Scientist: The target is a GNAT family acetyltransferase from Mobiluncus, with this sequence: MLRDGVIADAVCLEGAERECFGADAWEREAVASLLVHPDVSVRLSFSESGDLAAWAVWGLGEMSVPLRDLPPADRNQAIPTEARGDRLIRVLSLATRPNWQRKGYATQLLTDGLRRGRDWGYVGAVLEVRSGNKAAQSLYISQGFQVRAQLPFWFQNPAENGLIMVKMFF

The starting binder is a nanobody of 118 residues: EVQLVESGGGLVQPGRSLTLSCAASGFTSSINSMGWYRQAPGKQRELVAAIYGDITQYADSVKGRFTISRDNAKNSIYLQMNSLRPEDTALYYCAAEVELELYKDLYWGQGTQVTVSS

The predicted pose of the binder on its target:
């Protein structure tokens, strides 16, 4: 079951964040801020038993990315450089609790957000992922994302390069 | 507002050197890392060199020839390019990773042209 996150979910999400991200987890205050932010969409996925299984955090509006701010596509892609205000919805976070992994919850959330982003008029979606996180990269590739560029030292604890991945809707 | 301004590009003969500079201004948040990218005609933009604290990273094609450095007091980075080759011809971009409250962002400069030809 999918639904929007509300402020009452902050305690549950803080716990789930810590479970998934440890020291890199958002604190309660940050989670609460995201849940009420007008340019953020927090989506929750629950198991049949009513347990929080997974969640996604999407950047909209001012927290989305203008198409013109993307680095140029790799040599095998052509993306228009002229962007008259076109924007990409941004995946700020996508996580599945360990006990619920490999059961399709992340895919469900990703498919939902990509559909909503397209319906809202975004021209695509963008995200950043650790270069060593092959599982997440495979998931995004399966959903039509492609690597756009490498970002040196994008992640910390430990320091690691990131990849910008992009899916164009059109 | 937030700007990255590259300078130091030009036309040089193979085997010569150039130094590129990038000055960051208008940032209210901490700059996490900075780096140089380049884009040759008909090719995609590629990482050349990056610096984070005292740690550096280089593309294999420039190791031993290029050196990235920074001046924290001026919020600036430099790229010393030695033993230049025609294949180093490209538009060189500065980039800065900025840590914001809830996410990170990447800012780009306008680019400075480096042309290596006899």

How does it sit on the target?

Colleague: The predictions don't settle on a placement, so its contacts are unknown. All the structures and binding effects we discuss are computed, not measured at the bench. Residues are numbered sequentially along each chain, without an antibody numbering scheme.

Scientist: Call the best design so far the parent sequence. True or false: with Lys104→Tyr in CDR3, the binder no longer binds as well as the parent sequence.

Colleague: True, it is predicted to bind less well. The edit trades a flexible, positive side chain for an aromatic ring, but neither version has a reliable pose to explain the drop. Lys104 stays.

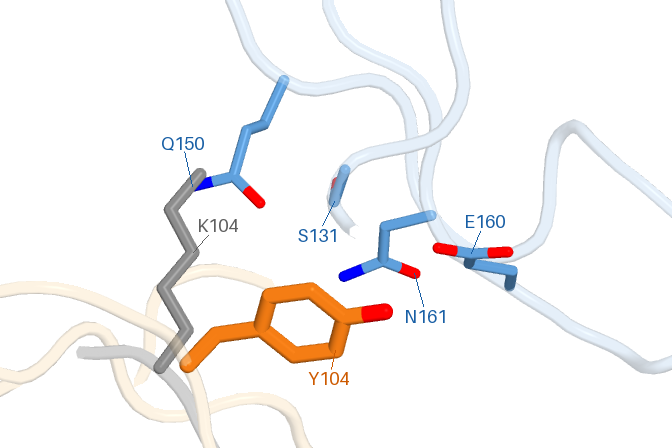
Lys104→Tyr is shown with the old side chain in gray, the new one in orange, and target Ser131, Gln150, Glu160 and Asn161 in blue. The close-ups each come from a single predicted structure, whose polar contacts are dashed; a bond that most other predictions lack is treated as absent in the text.

Scientist: Does Tyr52→Met in CDR2, together with Lys104→Val and Leu106→Ile in CDR3, improve complementarity with the target?

Colleague: No, modelled binding worsens, and the edits are dropped. A ring and a charge disappear while two beta-branched residues enter CDR3. With the placement still uncertain, none of these can be singled out.

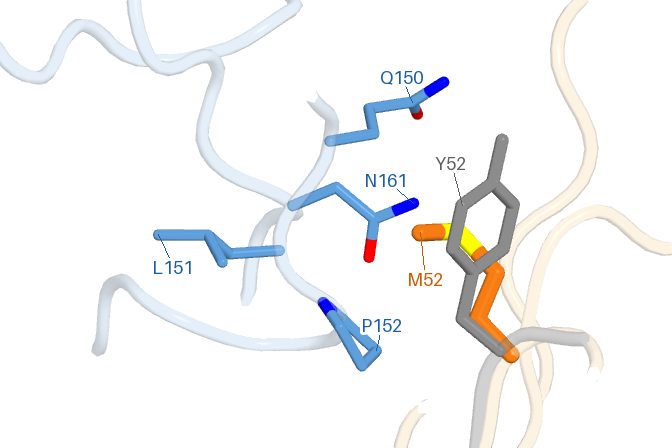
Tyr52→Met is shown with target Gln150, Leu151, Pro152 and Asn161, the parent sequence overlaid on the mutant's pose.

Scientist: I'm deciding whether to order the CDR3 mutant with Glu97→Asp, Leu102→Met and Tyr103→Arg. Does it bind better or worse than the parent sequence?

Colleague: Worse; predicted binding drops, so the parent sequence stands. The mutant shortens an acid, loosens a hydrophobic side chain and adds a positive charge, and no dependable contacts tell us which matters.

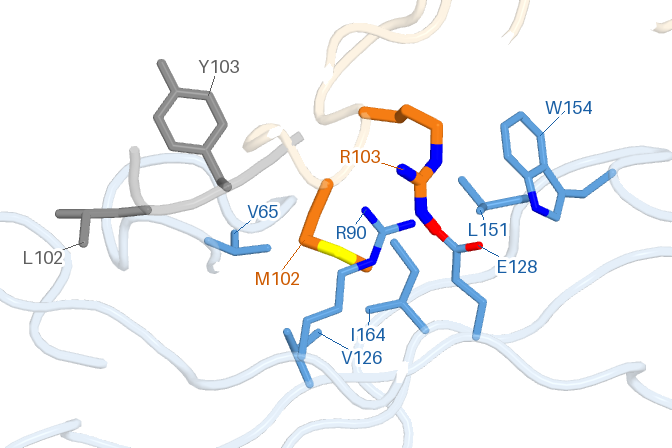
Leu102→Met and Tyr103→Arg are overlaid near target Val65, Arg90, Glu128 and Trp154.

Scientist: Does Asn32→Tyr in CDR1, with Ile55→Trp and Thr56→Trp in CDR2, leave binding unchanged?

Colleague: No, computed binding goes down, and none is kept. Large aromatics can bury a lot of surface, but adding these three gives the binder no definite place to sit.

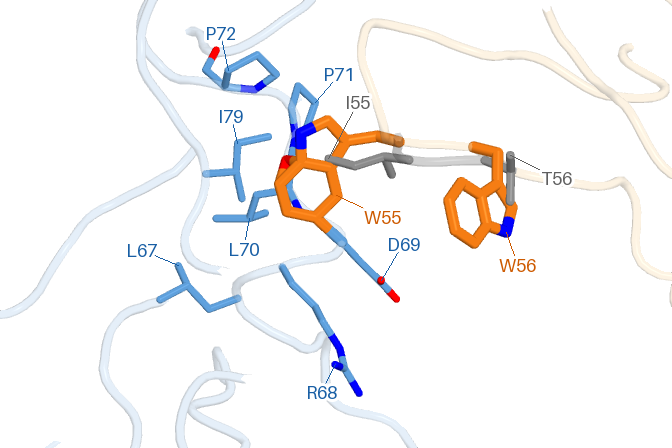
Ile55→Trp and Thr56→Trp are overlaid near target Leu67, Arg68, Leu70 and Pro71.

Scientist: Does Ser33→Val in CDR1 bring about stronger binding?

Colleague: No, binding is predicted to weaken, so the binder keeps Ser33. Losing the hydroxyl might matter, though that is only an inference from chemistry while the pose is unresolved.

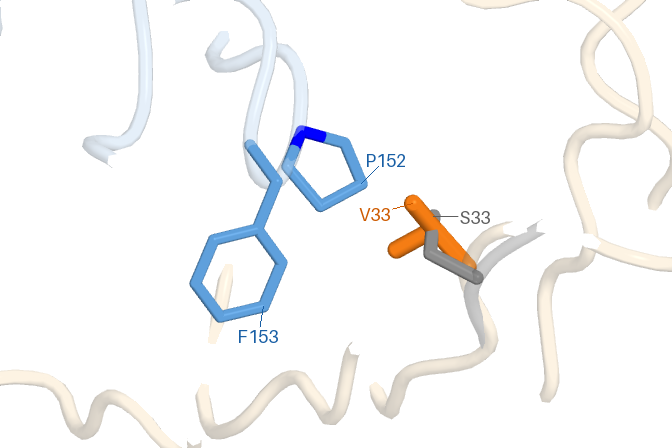
Ser33→Val is overlaid beside target Pro152 and Phe153.

Scientist: What's Ala50→Met in CDR2 likely to do to binding?

Colleague: Likely diminish it, by the prediction, and Ala50 stays. Methionine may need more room than this position offers, but there is no trustworthy placement to confirm that.

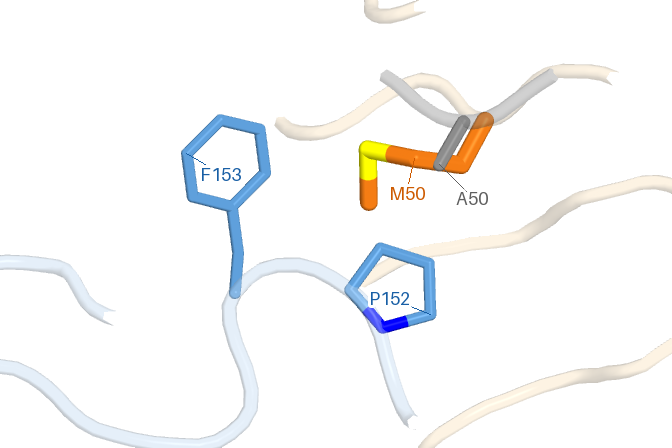
Ala50→Met appears with target Pro152 and Phe153.

Scientist: True or false: with Tyr103→Asp in CDR3, the binder falls short of the parent sequence.

Colleague: True, it is expected to bind less well, so Tyr103 remains. The mutant's contacts are uncertain too. Possibly a short acid cannot replace the broad packing surface of a ring.

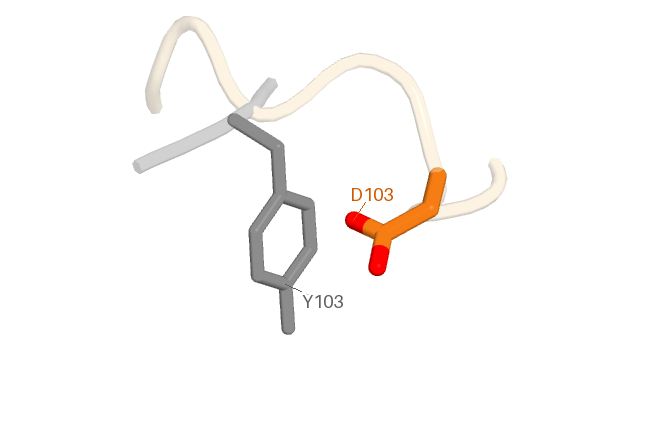
Tyr103→Asp is shown in overlay, with no target residue near enough to draw.

Scientist: Does Lys104→Trp improve the fit at the interface?

Colleague: No, predicted binding worsens, and lysine stays. Tyrosine and tryptophan have each lost as single edits here, which suggests that a bulky ring is a poor substitute for lysine's charge or flexibility. The pose is too doubtful to say more.

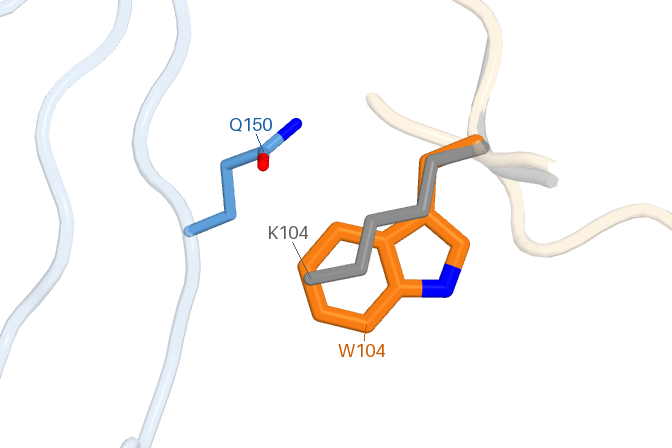
Lys104→Trp is overlaid near target Gln150.

Scientist: Suppose I order Leu102→Tyr, Tyr103→Phe and Lys104→Arg together. Is that better or worse than the parent sequence?

Colleague: Worse; modelled binding drops, and all three are set aside. CDR3 keeps a ring at 103 and a positive charge at 104, but without a settled pose the loss can't be traced to any one edit.

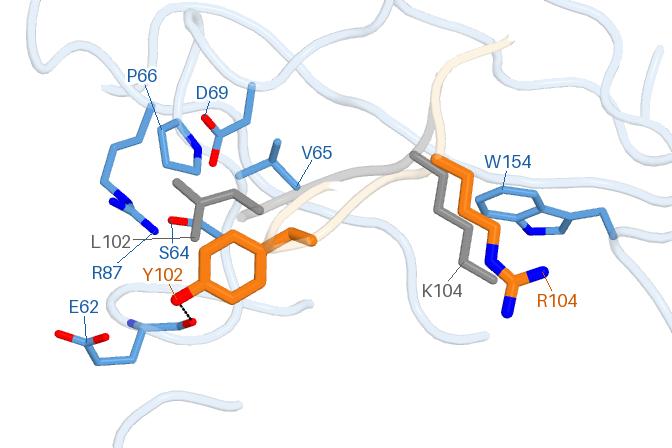
Lys104→Arg and Leu102→Tyr are overlaid near target Glu62, Val65, Asp69 and Trp154.

Scientist: Does Ile55→Val leave binding unchanged?

Colleague: Yes, it is predicted to be about the same, and the parent sequence keeps isoleucine. The binder still has no clear placement, and isoleucine's extra carbon seems to contribute little.

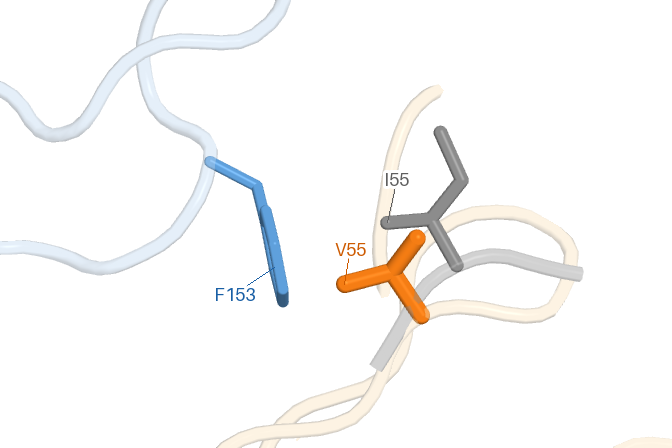
Ile55→Val appears beside target Phe153.

Scientist: Does Gln57→Ser in CDR2 give stronger binding?

Colleague: No, computed binding weakens, so Gln57 stays. Serine is also polar but has much less reach. That could be the cost, although no firm contacts show it.

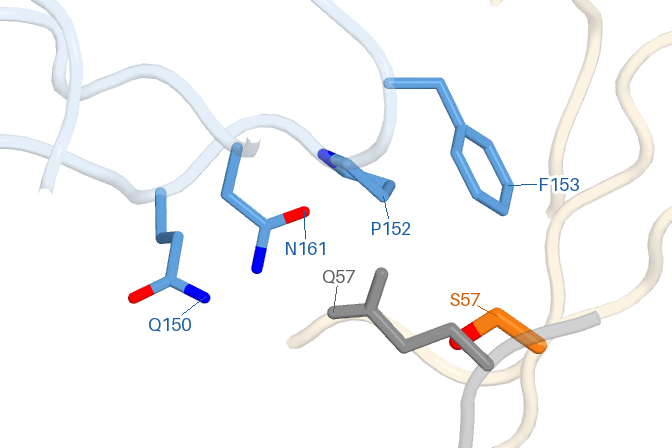
Gln57→Ser appears with target Gln150, Pro152, Phe153 and Asn161.

Scientist: What's Ile55→Phe likely to do?

Colleague: Likely enhance binding, according to the prediction. The binder now takes a defined pose, with its Phe55 resting against target Phe153. Contact between the rings plausibly supplies an anchor that isoleucine and valine don't. Tryptophan here came with two other edits, so it was no clean test of a ring. Phe55 joins the parent sequence.

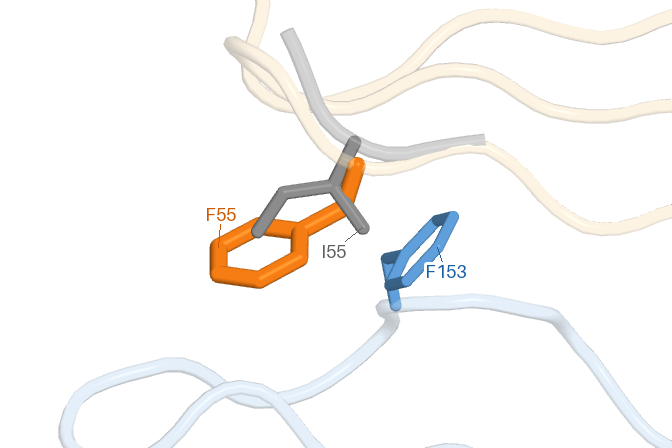
Ile55→Phe appears beside target Phe153.

Scientist: Take Glu99→Gln, Lys104→Gln and Leu106→Met in CDR3. What do the old residues touch?

Colleague: Binder Glu99 only grazes target Gln156. Binder Lys104 lies against target Trp154 and hydrogen-bonds to that residue's backbone, while its own backbone bonds to target Arg90. Binder Leu106 nestles against target Leu151 and Trp154.

Scientist: True or false: this mutant no longer binds as well as the parent sequence.

Colleague: True, predicted binding is far worse, and the defined pose is lost. Disturbing two neighbours of target Trp154 at once may be responsible, but the edits aren't separated. None carries forward.

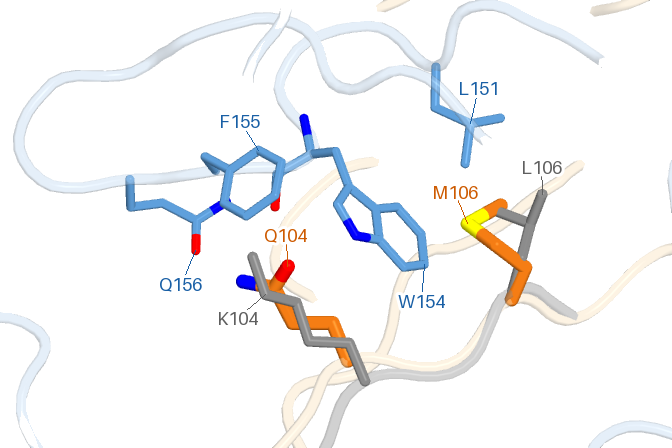
Lys104→Gln and Leu106→Met are laid onto the parent sequence's pose, with target Leu151, Trp154, Phe155 and Gln156.

Scientist: In CDR3, Leu102 touches target Leu34 and Met63. Does Leu102→Phe improve complementarity?

Colleague: Yes, modelled binding improves greatly. Phe102 keeps both contacts and also reaches target Trp26 and Ala30. The larger ring probably fills out this hydrophobic patch, where a helix meets loop residues. The earlier methionine and tyrosine came with other edits and before Phe55, so they aren't direct comparisons. Elsewhere, binder Phe55 gains contact with target Ala159, and the backbone of binder Lys104 loses its bond to target Arg90. Phe102 enters the parent sequence.

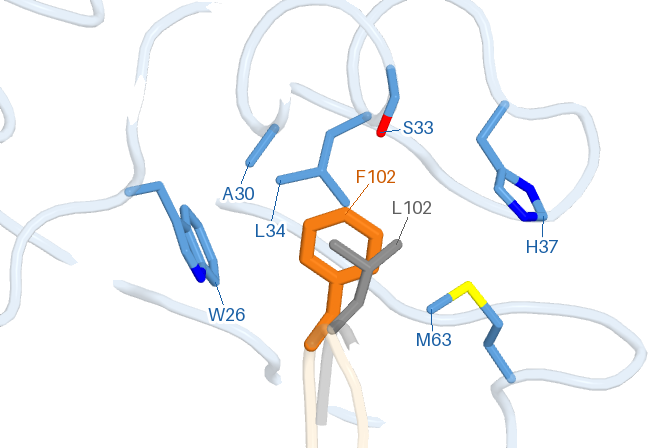
Leu102→Phe appears among target Trp26, Ala30, Leu34, His37 and Met63.

Scientist: I'm weighing an order for Ser33→Val, Ile51→Phe and Phe102→Leu. Binder Ser33 just brushes target Pro152 and Phe153, Ile51 in CDR2 hardly reaches that same Phe153, and Phe102 occupies the hydrophobic patch. Better or worse?

Colleague: Much worse; predicted binding drops and the placement becomes unreliable, so the parent sequence is unchanged. The mutant undoes the favorable ring at 102 and repeats a valine that lost on its own. Both probably contribute, while the effect of Phe51 can't be separated.

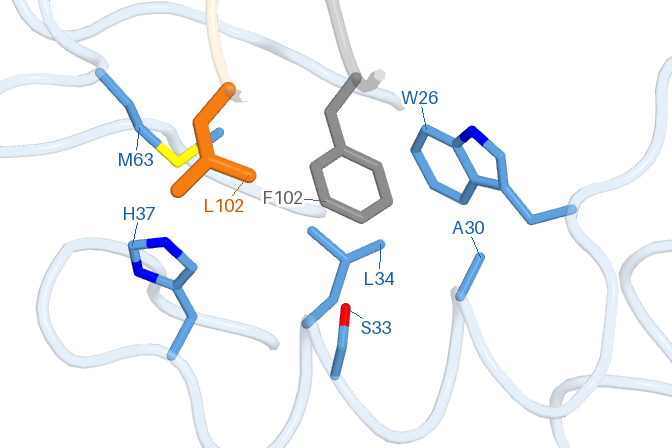
Phe102→Leu is laid onto the parent sequence's pose, with target Trp26, Ala30, Leu34 and Met63.

Scientist: Binder Tyr103 rests against target Met63, Arg90 and Leu92. Does Tyr103→Val leave binding unchanged?

Colleague: No, computed binding goes down sharply, and the mutant has no convincing pose. Valine is probably too short to span those side chains. Aspartate also lost here, which fits a need for the ring's broad surface. Tyr103 stays.

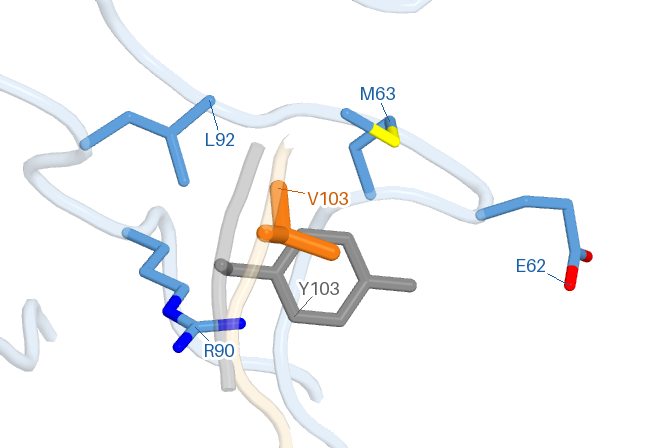
Tyr103→Val appears with target Glu62, Met63, Arg90 and Leu92.

Scientist: Binder Leu106 contacts target Leu151 and Trp154. Does Leu106→Trp bring about stronger binding than the parent sequence has?

Colleague: No, binding is predicted to weaken greatly. Trp106 keeps those partners, adds target Val65, Leu70, Pro71, Val126 and Ile164, and both touches and hydrogen-bonds to target Glu128. But the binder shifts. Its Tyr37 gains a bond to the backbone of target Gln150, its Arg45 meets target Pro71, and its Phe102 meets target Ser33. Meanwhile its Asn32 loses both a hydrogen bond and packing with target Gln156, and its Tyr52 leaves target Ala159.

The bulky ring seems to push the binder out of a better arrangement, so added contacts need not mean a better design. Leu106 stays.

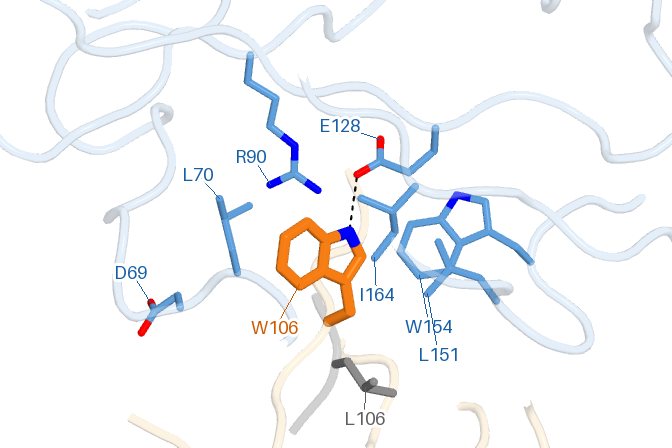
Leu106→Trp appears with target Leu70, Glu128, Leu151, Trp154 and Ile164.

Scientist: Consider Ser33→Thr in CDR1, with Glu97→Gln and Asp105→Glu in CDR3. What is there beforehand?

Colleague: Binder Ser33 skims target Pro152 and Phe153. Binder Glu97 lies against target Trp154 and hydrogen-bonds to target Gln156, and binder Asp105 forms a salt bridge with target Arg90.

Scientist: What are those edits likely to do to binding?

Colleague: Likely enhance it, the prediction says, and all three are kept. Thr33 presses against target Phe153 and bonds to its backbone. Gln97 stays against target Trp154 but now bonds to the backbone of target Pro152 instead of to Gln156. Glu105 gives up the salt bridge and only lightly touches target Trp154.

The new backbone bonds may outweigh those losses. Threonine has valine's shape but retains a hydroxyl, and glutamine can donate a hydrogen bond to a backbone carbonyl, which charged glutamate cannot. Still, the gain belongs to the three edits together.

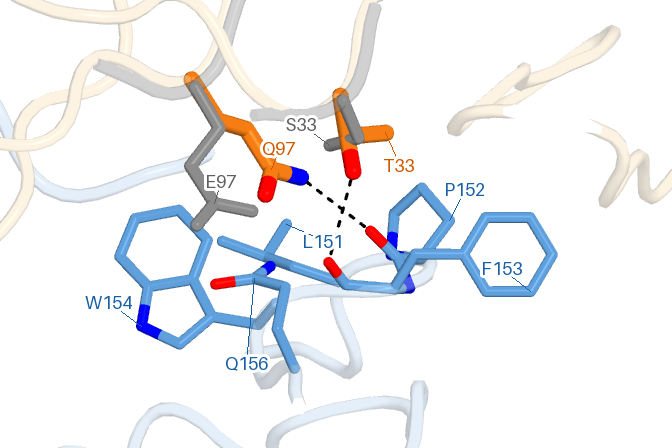
Glu97→Gln and Ser33→Thr appear with target Pro152, Phe153, Trp154 and Gln156.

Scientist: Which design ranks best overall?

Colleague: That mutant, which carries Ser33→Thr, Ile55→Phe, Glu97→Gln, Leu102→Phe and Asp105→Glu. It is predicted to bind far better than the starting design, with a confidently modelled interface.

Its sequence is: EVQLVESGGGLVQPGRSLTLSCAASGFTSSINTMGWYRQAPGKQRELVAAIYGDFTQYADSVKGRFTISRDNAKNSIYLQMNSLRPEDTALYYCAAQVELEFYKELYWGQGTQVTVSS

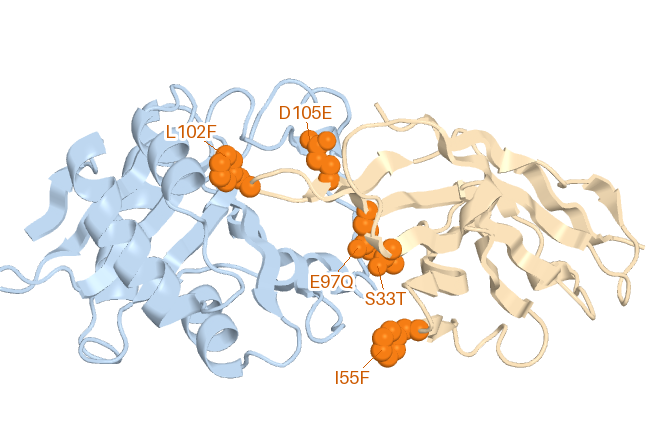
The whole final complex shows the target in pale blue and the binder in pale orange, with side chains that differ from the start as orange spheres.

Scientist: So what does this target want from a binder?

Colleague: The predictions favor aromatic packing in two areas. One is the patch of target Trp26, Ala30, Leu34 and Met63, which suits phenylalanine at binder position 102, with Tyr103 alongside covering target Met63, Arg90 and Leu92.

The other is the target stretch from Leu151 to Asn161. There, binder Phe55 and Tyr52 meet target Phe153 and Ala159, a small Ala50 fits against target Pro152 and Phe153, and a medium-sized Leu106 covers target Leu151. Around them, the favored design supplies hydrogen-bonding groups. Binder Thr33, Gln97 and Lys104 engage the target loop's backbone, binder Asn32 and Lys104 bond to target Gln156, and binder Gln57 reaches target Asn161.

The framework also takes part, though these positions were not varied. Its Gln44 bonds to target Arg75 and Asn76, its Arg45 and Trp108 meet target Pro72, and its Leu47 touches target Pro152.

On the binder, the predictions argue against shrinking 57, 102 or 103, and against valine at 33, methionine at 50, large rings at 104 and tryptophan at 106. The salt bridge from 105 appears dispensable, at least alongside Thr33 and Gln97. Added bulk is favored where it extends hydrophobic packing without displacing the rest of the interface.